# Designing a nanobody against a Bacillota aspartyl protease

The target, an aspartyl protease from Bacillota (possibly one domain of it): MKLELVNRLLEVEMTISYKGKTKIIDKLVIDTGAAHTLISSDIVEEIGIYFENGDPLVSAYGIGGEEYSFRKPVDFIKLGTHEIPEMKLDFGNLDDWGINGLIGLDILMNGKFIIDLEKLELVQNH

The starting binder, a nanobody of 113 residues: EVQLVESGGGVVQPGGSLRLSCVASRIDISDKIMAWYRQTPGNQRDWLATIFPNGGAPYADSVKGRFTVSRDNAKNTVYLQMNSLRPEDTALYYCRDLRSGYWGQGTLVTVSS

Backbone model:
Amino acid sequence: MKLELVNRLLEVEMTISYKGKTKIIDKLVIDTGAAHTLISSDIVEEIGIYFENGDPLVSAYGIGGEEYSFRKPVDFIKLGTHEIPEMKLDFGNLDDWGINGLIGLDILMNGKFIIDLEKLELVQNH
Amino acid sequence: EVQLVESGGGVVQPGGSLRLSCVASRIDISDKIMAWYRQTPGNQRDWLATIFPNGGAPYADSVKGRFTVSRDNAKNTVYLQMNSLRPEDTALYYCRDLRSGYWGQGTLVTVSS
């Protein structure tokens, strides 16, 4: 699938499905330095992804620890032709980041992706 | 305690340039996501640019092409290079560590003829 180089960031689109509802999320940045994928919670609220009692809180940020990421299992994600069922993803407030999320090693390694910087492509090596 | 200190603000004519600095202490910015904002009197703070540890930097449309954010991790400093300044760029400018939420005290930029 094509990567887009925007502001020195490698951007992709990814499909997420939660309880039978799907959304395509753009402005996701490939980040090999991130162990876990982090998605803007505001972007996915329309498909029912929001913090609920019992969801694990997985990081604290903001003054006084007022903002947290929460972790939820989703039905699947689809990145290019690769679909990962029952993925646990992190969701948090990214309003001032200028992007909609970070694609981390959890997805990249699961899909066995190759980042081709010459062709600007994300290639699956199954 | 963590401190972010902005400097480099001042008075400049339209079309001029300024370089702002944000020096951090008691926090290592080398792995931090840092951002610049500005605030005009009577208005809320506007996000301008974010800089990631790898140097990637998204910008607000209002400053794209005129402002450049950069970092020097050895000096624990983030910069905002402002070119082609306009009177509407007159504001108090802040830096922020997005993960921790710490704000600087701000540096005033005045663009006037």
């Amino acid at each position: 699938m094509k990567l887009e180089l925007v502001n020195r960031l490698l951007e992709v689109e990814m499909t997420i499905s939660y309880k039978g509802k799907t959304k395509i999320i753009d402005k996701l940045v490939i980040d090999t330095g991130a162990a876990h994928t982090l998605i803007s919670s505001d972007i996915v609220e329309e498909i029912g992804i929001y913090f609920e009692n019992g969801d694990p809180l997985v990081s604290a940020y903001g003054i006084g620890g007022e903002e947290y990421s929460f972790r939820k299992p989703v039905d699947f994600i689809k990145l290019g032709t690769h679909e990962i069922p029952e993925m646990k993803l992190d969701f948090g407030n990214l309003d001032d980041w200028g992007i909609n999320g970070l694609i981390g090693l959890d997805i990249l390694m699961n899909g066995k992706f190759i980042i081709d910087l010459e062709k600007l492509e994300l290639v699956q090596n199954h | 305690e963590v401190q972010l200190v902005e400097s480099g603000g001042g008075v400049v004519q339209p079309g001029g340039s300024l370089r702002l600095s944000c020096v951090a202490s008691r926090i290592d910015i080398s792995d931090k996501i840092m951002a610049w904002y500005r605030q005009t009197p009577g208005n809320q703070r506007d996000w301008l640019a974010t800089i990631f540890p790898n140097g990637g930097a998204p910008y607000a449309d209002s400053v794209k092409g005129r402002f450049t954010v950069s970092r020097d991790n050895a000096k624990n400093t983030v910069y905002l290079q402002m070119n082609s300044l306009r009177p509407e760029d007159t504001a108090l400018y802040y830096c922020r560590d997005l993960r921790s939420g710490y704000w600087g005290q701000g540096t005033l930029v005045t663009v006037s003829s």

The site combines three stretches of the target. Val6 through Leu9 span a loop with strand residues on either side. A glycine-rich loop, Gly62 through Gly65, leads into a strand carrying Glu66, Glu67 and Tyr68. Another loop holds Asp96, Trp97, Gly98 and Ile99, and Lys27 also belongs to the site.

Numbering runs sequentially along each chain, without an antibody scheme. All structures here are models, and every binding effect is a prediction drawn from them, not a measurement. Each candidate changes the binder and is compared with the parent, the best design so far. The first parent is the starting nanobody, which has no reliable placement on the target.

## Asn54Gly and Gly56Ser

With Asn54Gly and Gly56Ser, the binding outlook is likely negative. The pair moves a glycine, and the backbone freedom it brings, to an earlier position in CDR2. Neither parent nor candidate docks convincingly, so contacts cannot explain the decline. The parent stays.

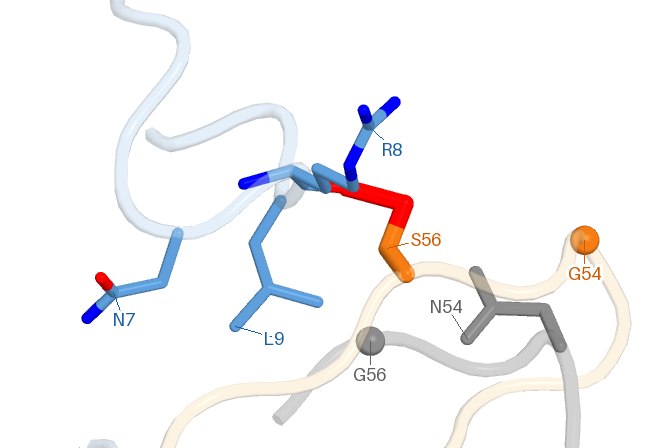
Asn54Gly and Gly56Ser with target Asn7, Arg8 and Leu9, showing old side chains in gray, new ones in orange and target residues in blue. Here and below, any dashes link polar atoms that lie close in one sampled model; the text goes by what most predictions agree on, which may be fewer bonds.

## Gly56Ser and Pro58Asn

The variant with Gly56Ser and Pro58Asn is predicted to bind worse than the parent. Both changes put polar side chains into CDR2, and the placement remains uncertain. Gly56Ser is common to both attempts so far, but its effect cannot be separated from those of its companions. Neither change is kept.

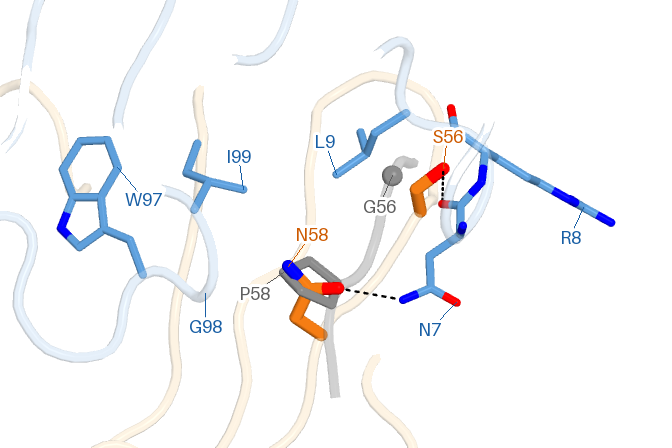
Gly56Ser and Pro58Asn with target Asn7 through Leu9 and Trp97 through Ile99.

## Leu98Lys and Ser100Tyr

The complex bearing Leu98Lys and Ser100Tyr is likely looser than the parent's. CDR3 gains a positive charge and an aromatic ring, but still no dependable pose emerges from which to read a cause. The starting design remains the parent.

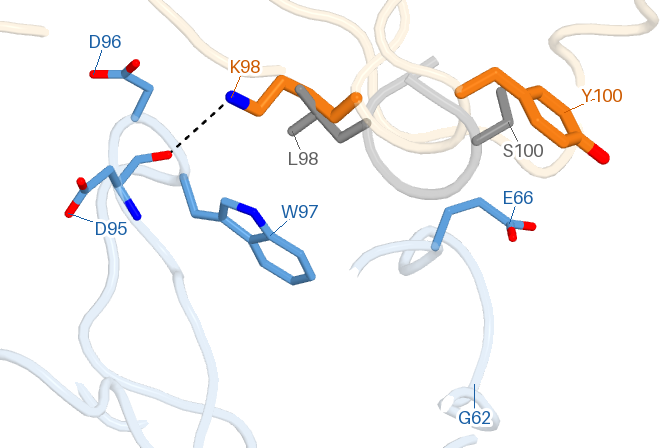
Leu98Lys and Ser100Tyr with target Gly62, Glu66, Asp95, Asp96 and Trp97.

## Pro53Ser

For Pro53Ser, the predicted binding outlook is strongly positive. The nanobody now settles on the target, although the new serine in CDR2 makes no consistent contact itself. Proline restricts the backbone and lacks an amide hydrogen, so replacing it may let the loop take a shape that fits the site. This candidate becomes the parent.

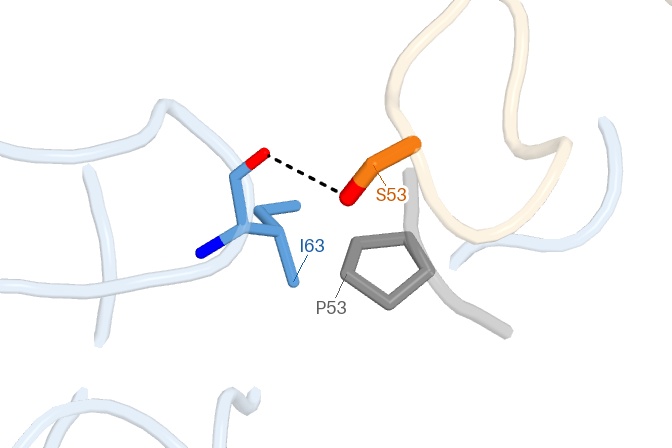
Pro53Ser with target Ile63.

## Asp31Gly and Asn54Asp

The variant with Asp31Gly and Asn54Asp is predicted to bind far worse, and its placement becomes uncertain. In the parent, binder Asp31 in CDR1 has no lasting contact, and Asn54 in CDR2 only grazes target Leu9. Such sparse contacts explain little. Extra flexibility in CDR1 or a charge beside a hydrophobic residue could be responsible. Both changes are dropped.

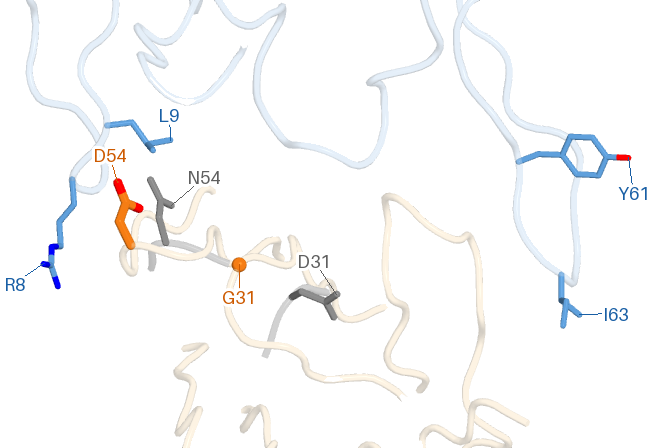
Asp31Gly and Asn54Asp with target Arg8, Leu9, Tyr61 and Ile63.

## Asp31Gly and Arg99Asp

With Asp31Gly and Arg99Asp, the complex is likely much looser. The parent's Arg99, in CDR3, brushes target Gly64, Gly65 and Glu67, whereas the candidate has no trustworthy pose. Reversing the charge beside a glutamate plausibly causes repulsion, though Asp31Gly appears in both of these setbacks and may contribute. The parent stands.

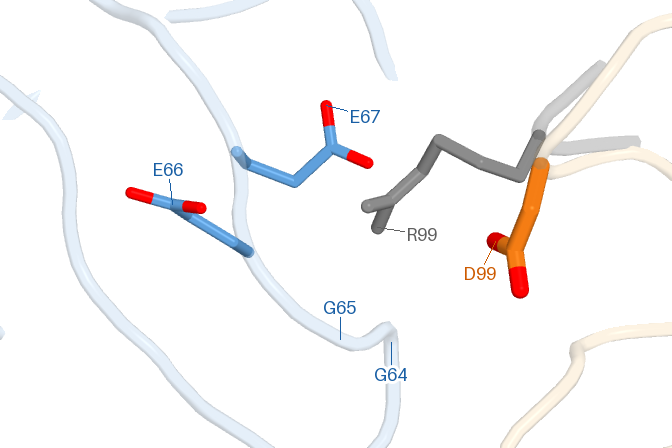
Arg99Asp, laid onto the earlier design's pose, with target Gly64 through Glu67.

## Ile33Arg

The binding outlook for Ile33Arg is likely very negative. Binder Ile33, in CDR1, rests against target Trp97, and with arginine there the model no longer finds a clear pose. In this parent, trading a compact hydrophobic contact for a long charged side chain appears costly, perhaps because Arg99 already occupies the neighborhood. The change is set aside.

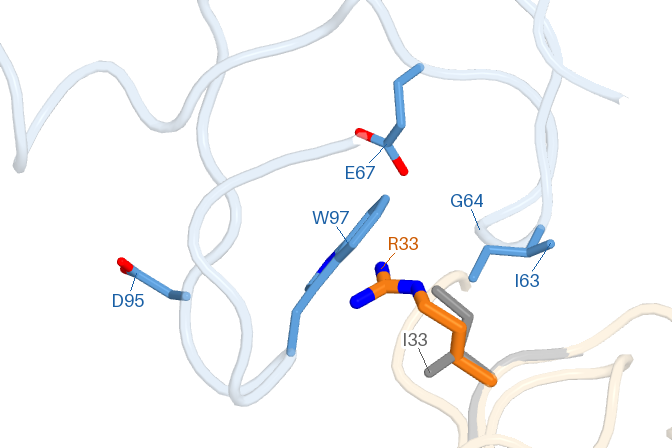
Ile33Arg, laid onto the earlier design's pose, with target Ile63, Gly64, Glu67, Asp95 and Trp97.

## Pro58Asn

Pro58Asn, tested alone, is predicted to bind far worse than the parent. The CDR2 proline lies against target Leu9 and Gly98, and asparagine leaves the docking unresolved. A polar amide is probably a poor match for this small nonpolar patch. The parent keeps Pro58.

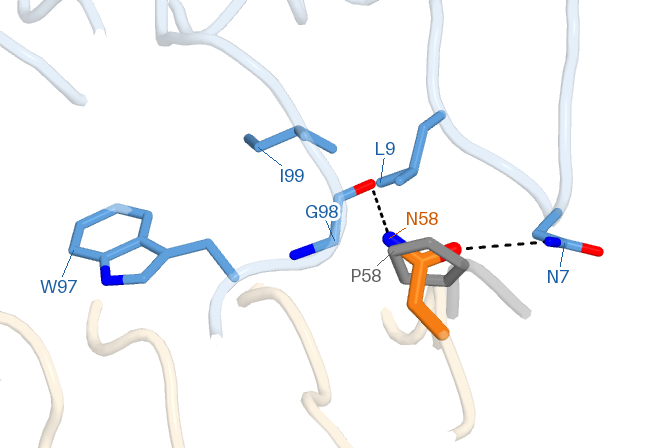
Pro58Asn with target Asn7, Leu9, Trp97, Gly98 and Ile99.

## Tyr59Phe and Leu98Ile

The complex bearing Tyr59Phe and Leu98Ile is likely tighter. In CDR2, losing the hydroxyl at position 59 reduces packing against target Asn7 to a light touch. In CDR3, Leu98 only skims target Asp96 and Trp97, while isoleucine sits firmly against Asp96. Binder Arg99 also gains packing on target Glu67. The contacts suggest a better-seated CDR3, but this pair cannot apportion the credit. Both changes enter the parent.

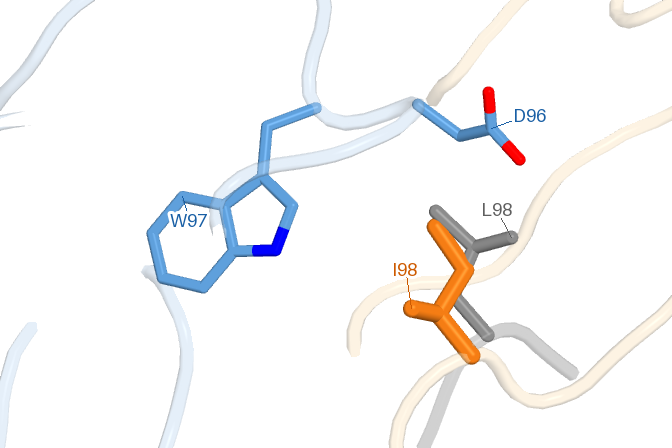
Leu98Ile with target Asp96 and Trp97.

## Ile33Arg and Arg99Phe

For Ile33Arg with Arg99Phe, the binding outlook is likely positive. In the parent, Arg99 forms a salt bridge with target Glu67 and hydrogen bonds to the backbone of Gly64, Gly65 and Glu66. Phenylalanine gives these up and lies along target Glu66, Glu67 and Tyr68.

Binder Arg33 takes over the salt bridge and a hydrogen bond to the Gly64 backbone, while preserving isoleucine's packing on target Gly64 and Trp97. Binder Ile98 loses its packing on Asp96.

Why does Ile33Arg fare differently this time? A reasonable inference is that this region accommodates one arginine, so position 33 can supply it once position 99 does not. The parent has also changed at positions 59 and 98, so that reading is tentative. Both changes carry forward.

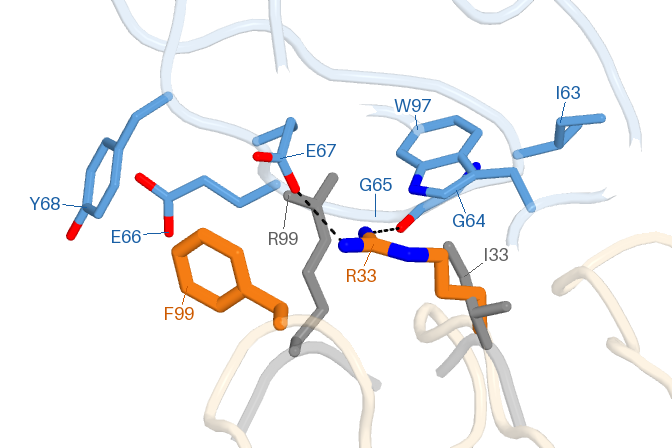
Ile33Arg and Arg99Phe with target Ile63 through Tyr68 and Trp97.

## Arg33Tyr and Phe52Val

The variant with Arg33Tyr and Phe52Val is predicted to bind far worse and has no settled pose. Tyrosine cannot replace the salt bridge to target Glu67. Valine is probably too small to stand in for Phe52, the CDR2 ring that contacts target Leu9, Ile63, Gly64, Trp97 and Ile99. Either loss could suffice, and the parent is retained.

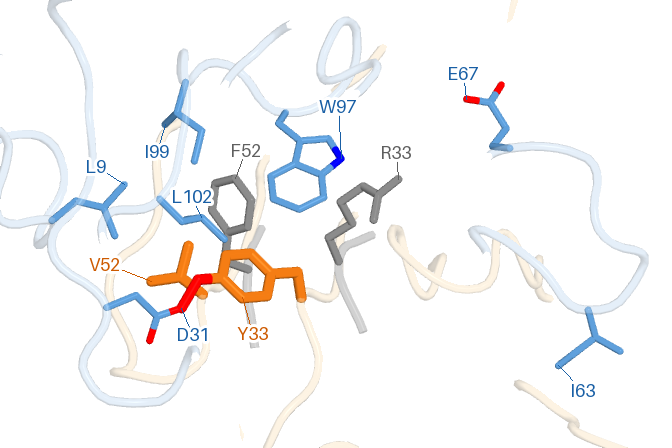
Arg33Tyr and Phe52Val with target residues including Leu9, Ile63, Glu67, Trp97 and Ile99.

## Ile98Leu

With the reversion Ile98Leu, the complex is likely looser. Leucine actually packs on target Asp96, where isoleucine only brushes Asp95 and Asp96. However, binder Phe52 loses its packing on target Gly64, and Phe99 loses its packing on Glu67. Isoleucine's branch near the backbone may help position the surrounding interface, which would matter more than its own contact. Ile98 stays.

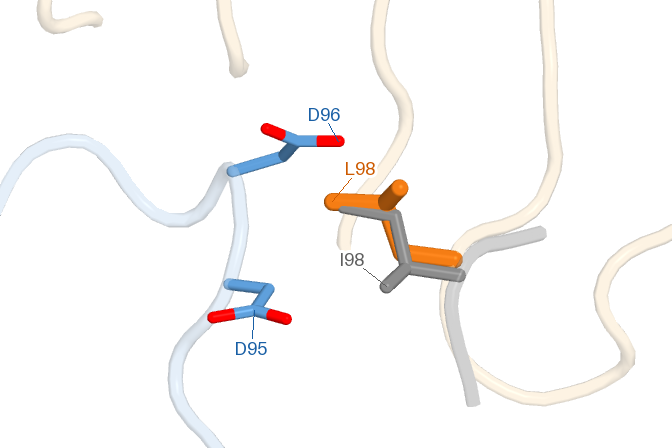
Ile98Leu with target Asp95 and Asp96.

## Gly55Pro and Phe99Tyr

For Gly55Pro with Phe99Tyr, the predicted binding outlook is strongly negative, and the docking becomes unreliable. Binder Gly55 only grazes target Arg8, but proline could distort the CDR2 turn. Tyrosine adds a hydroxyl to the ring lying along target Glu66 through Tyr68, where it may lack room or a partner. The causes cannot be separated, and neither change is kept.

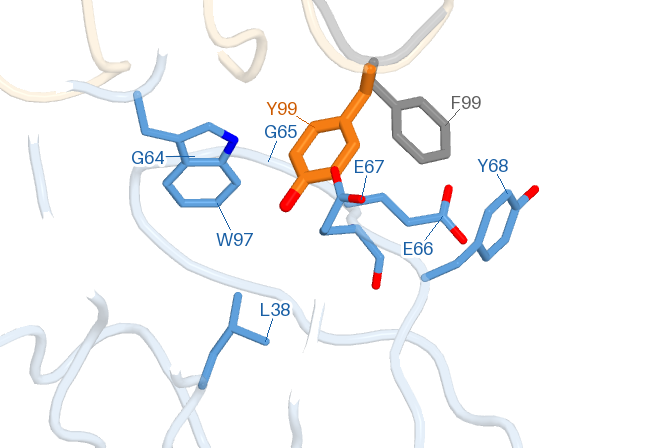
Phe99Tyr, laid onto the earlier design's pose, with target residues including Gly64 through Tyr68 and Trp97.

## Phe52Tyr and Gly55Tyr

The variant with Phe52Tyr and Gly55Tyr is predicted to bind far worse, with no clear placement. A hydroxyl at position 52 would enter the largely hydrophobic cluster of target Leu9, Ile63, Trp97 and Ile99. A ring at position 55 could crowd target Arg8 or strain a turn that needs glycine. The parent is unchanged.

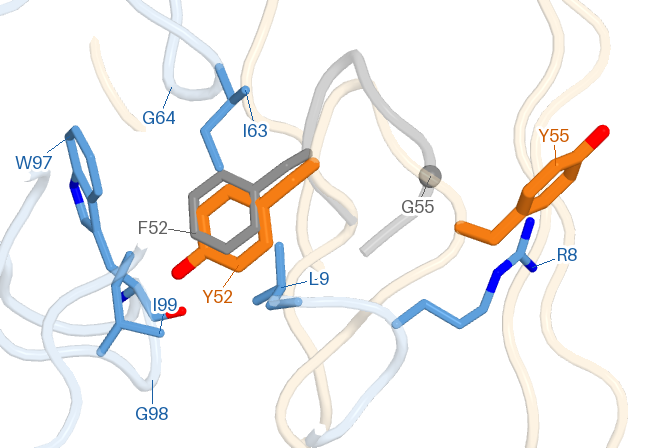
Phe52Tyr and Gly55Tyr, laid onto the earlier design's pose, with target residues including Arg8, Leu9, Ile63, Trp97 and Ile99.

## Pro58Ala

The complex bearing Pro58Ala is likely about as tight as the parent's. Alanine keeps the contact with target Gly98 and loses the one with Leu9, while binder Phe59 gains packing on target Asn7. These shifts may offset each other. Given the asparagine result, position 58 seems to need a small nonpolar residue more than proline specifically. Without a gain, the parent stays.

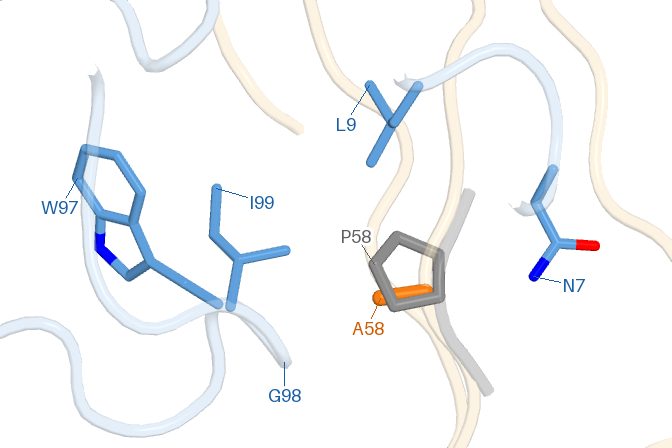
Pro58Ala with target Asn7, Leu9, Trp97, Gly98 and Ile99.

## Gly56Val and Pro58Tyr

With Gly56Val and Pro58Tyr, the binding outlook is likely very negative, and the pose loses definition. Binder Gly56 skims target Asn7, Arg8 and Leu9, while Pro58 sits against Leu9 and Gly98. Both replacements add bulk where the chains approach closely, so crowding is a plausible cause. Both are discarded.

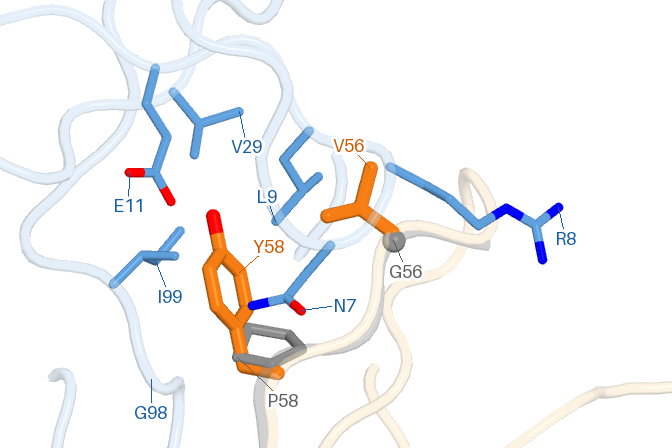
Gly56Val and Pro58Tyr, laid onto the earlier design's pose, with target residues including Asn7 through Leu9, Gly98 and Ile99.

## Pro58Ala and Ser100Gly

The variant with Pro58Ala and Ser100Gly is predicted to bind better. As before, Ala58 keeps target Gly98 but not Leu9, and binder Phe59 packs on target Asn7. Binder Lys64 also moves near target Lys27, a potentially repulsive pairing.

Since Pro58Ala alone is about neutral, the gain points to Ser100Gly, by itself or in combination. Neither serine nor glycine at this CDR3 position holds a contact with the target, so an effect on loop shape is only a guess. This candidate becomes the parent.

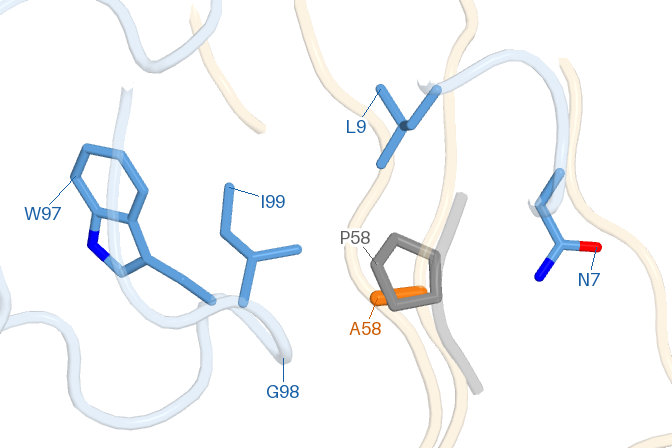
Pro58Ala with target Asn7, Leu9, Trp97, Gly98 and Ile99.

## Ala57Met and Phe99Glu

With Ala57Met and Phe99Glu, the complex is likely much looser. Methionine preserves CDR2's backbone hydrogen bond with target Asn7 and adds packing on Asn7 and Arg8. Glutamate hydrogen bonds to the backbone of target Glu66 but gives up phenylalanine's packing along Glu66 through Tyr68. Binder Arg33 also loses its bond to the Glu66 backbone. Lost packing and an acid beside two target glutamates seem the likelier culprits, although methionine is not tested alone. The parent stays.

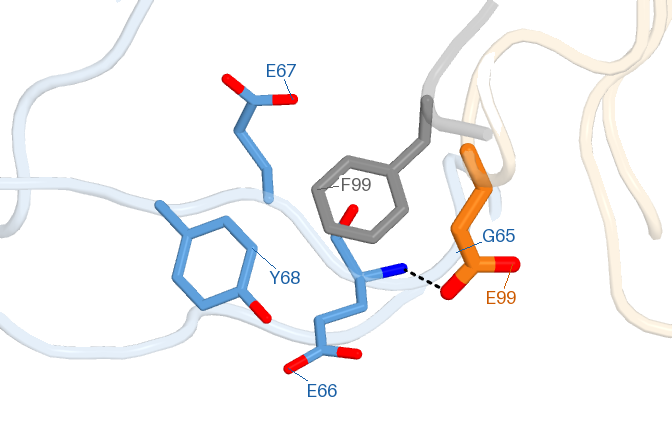
Phe99Glu with target Gly65 through Tyr68.

## The resulting design

The best design overall is the candidate that adds Pro58Ala and Ser100Gly, and it also carries Ile33Arg, Pro53Ser, Tyr59Phe, Leu98Ile and Arg99Phe. It is predicted to bind far better than the start, with a confidently modeled interface.

Its sequence: EVQLVESGGGVVQPGGSLRLSCVASRIDISDKRMAWYRQTPGNQRDWLATIFSNGGAAFADSVKGRFTVSRDNAKNTVYLQMNSLRPEDTALYYCRDIFGGYWGQGTLVTVSS

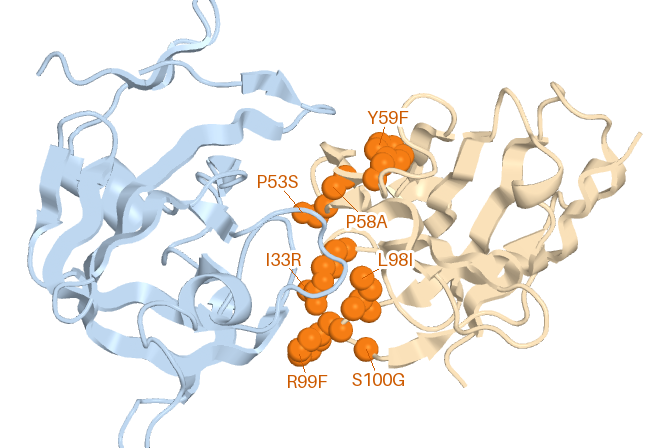
The whole final complex, with the target in pale blue, the binder in pale orange and side chains that differ from the start as orange spheres.

## What this target wants from a binder

The predictions favor a hydrophobic center, with binder Phe52 among target Leu9, Ile63, Trp97 and Ile99. Beside it, they favor a single arginine, best placed at binder position 33 to pair with target Glu67 and bond to the Gly64 and Glu66 backbone, with Phe99 covering the adjoining strand. In CDR3, isoleucine is preferred to leucine at position 98, and glycine appears useful at 100.

CDR2 seems to need a close backbone fit. In the final model, Ser53 hydrogen bonds with the backbone of target Ile63, and Asn54 packs on that residue. Binder Ala57 bonds to the backbone of target Asn7, with Phe59 resting on the same residue, and position 58 suits something small and nonpolar against target Gly98. Binder Thr50 and framework residues Tyr37 and Trp47 hydrogen bond to target Asp96, though no candidate tests them.

The predictions argue against proline at binder position 53, asparagine at 58, and arginines at both 33 and 99. With less certainty, because these changes come in pairs, they also discourage acids at 99, altering Phe52, and replacing Gly55 or Gly56.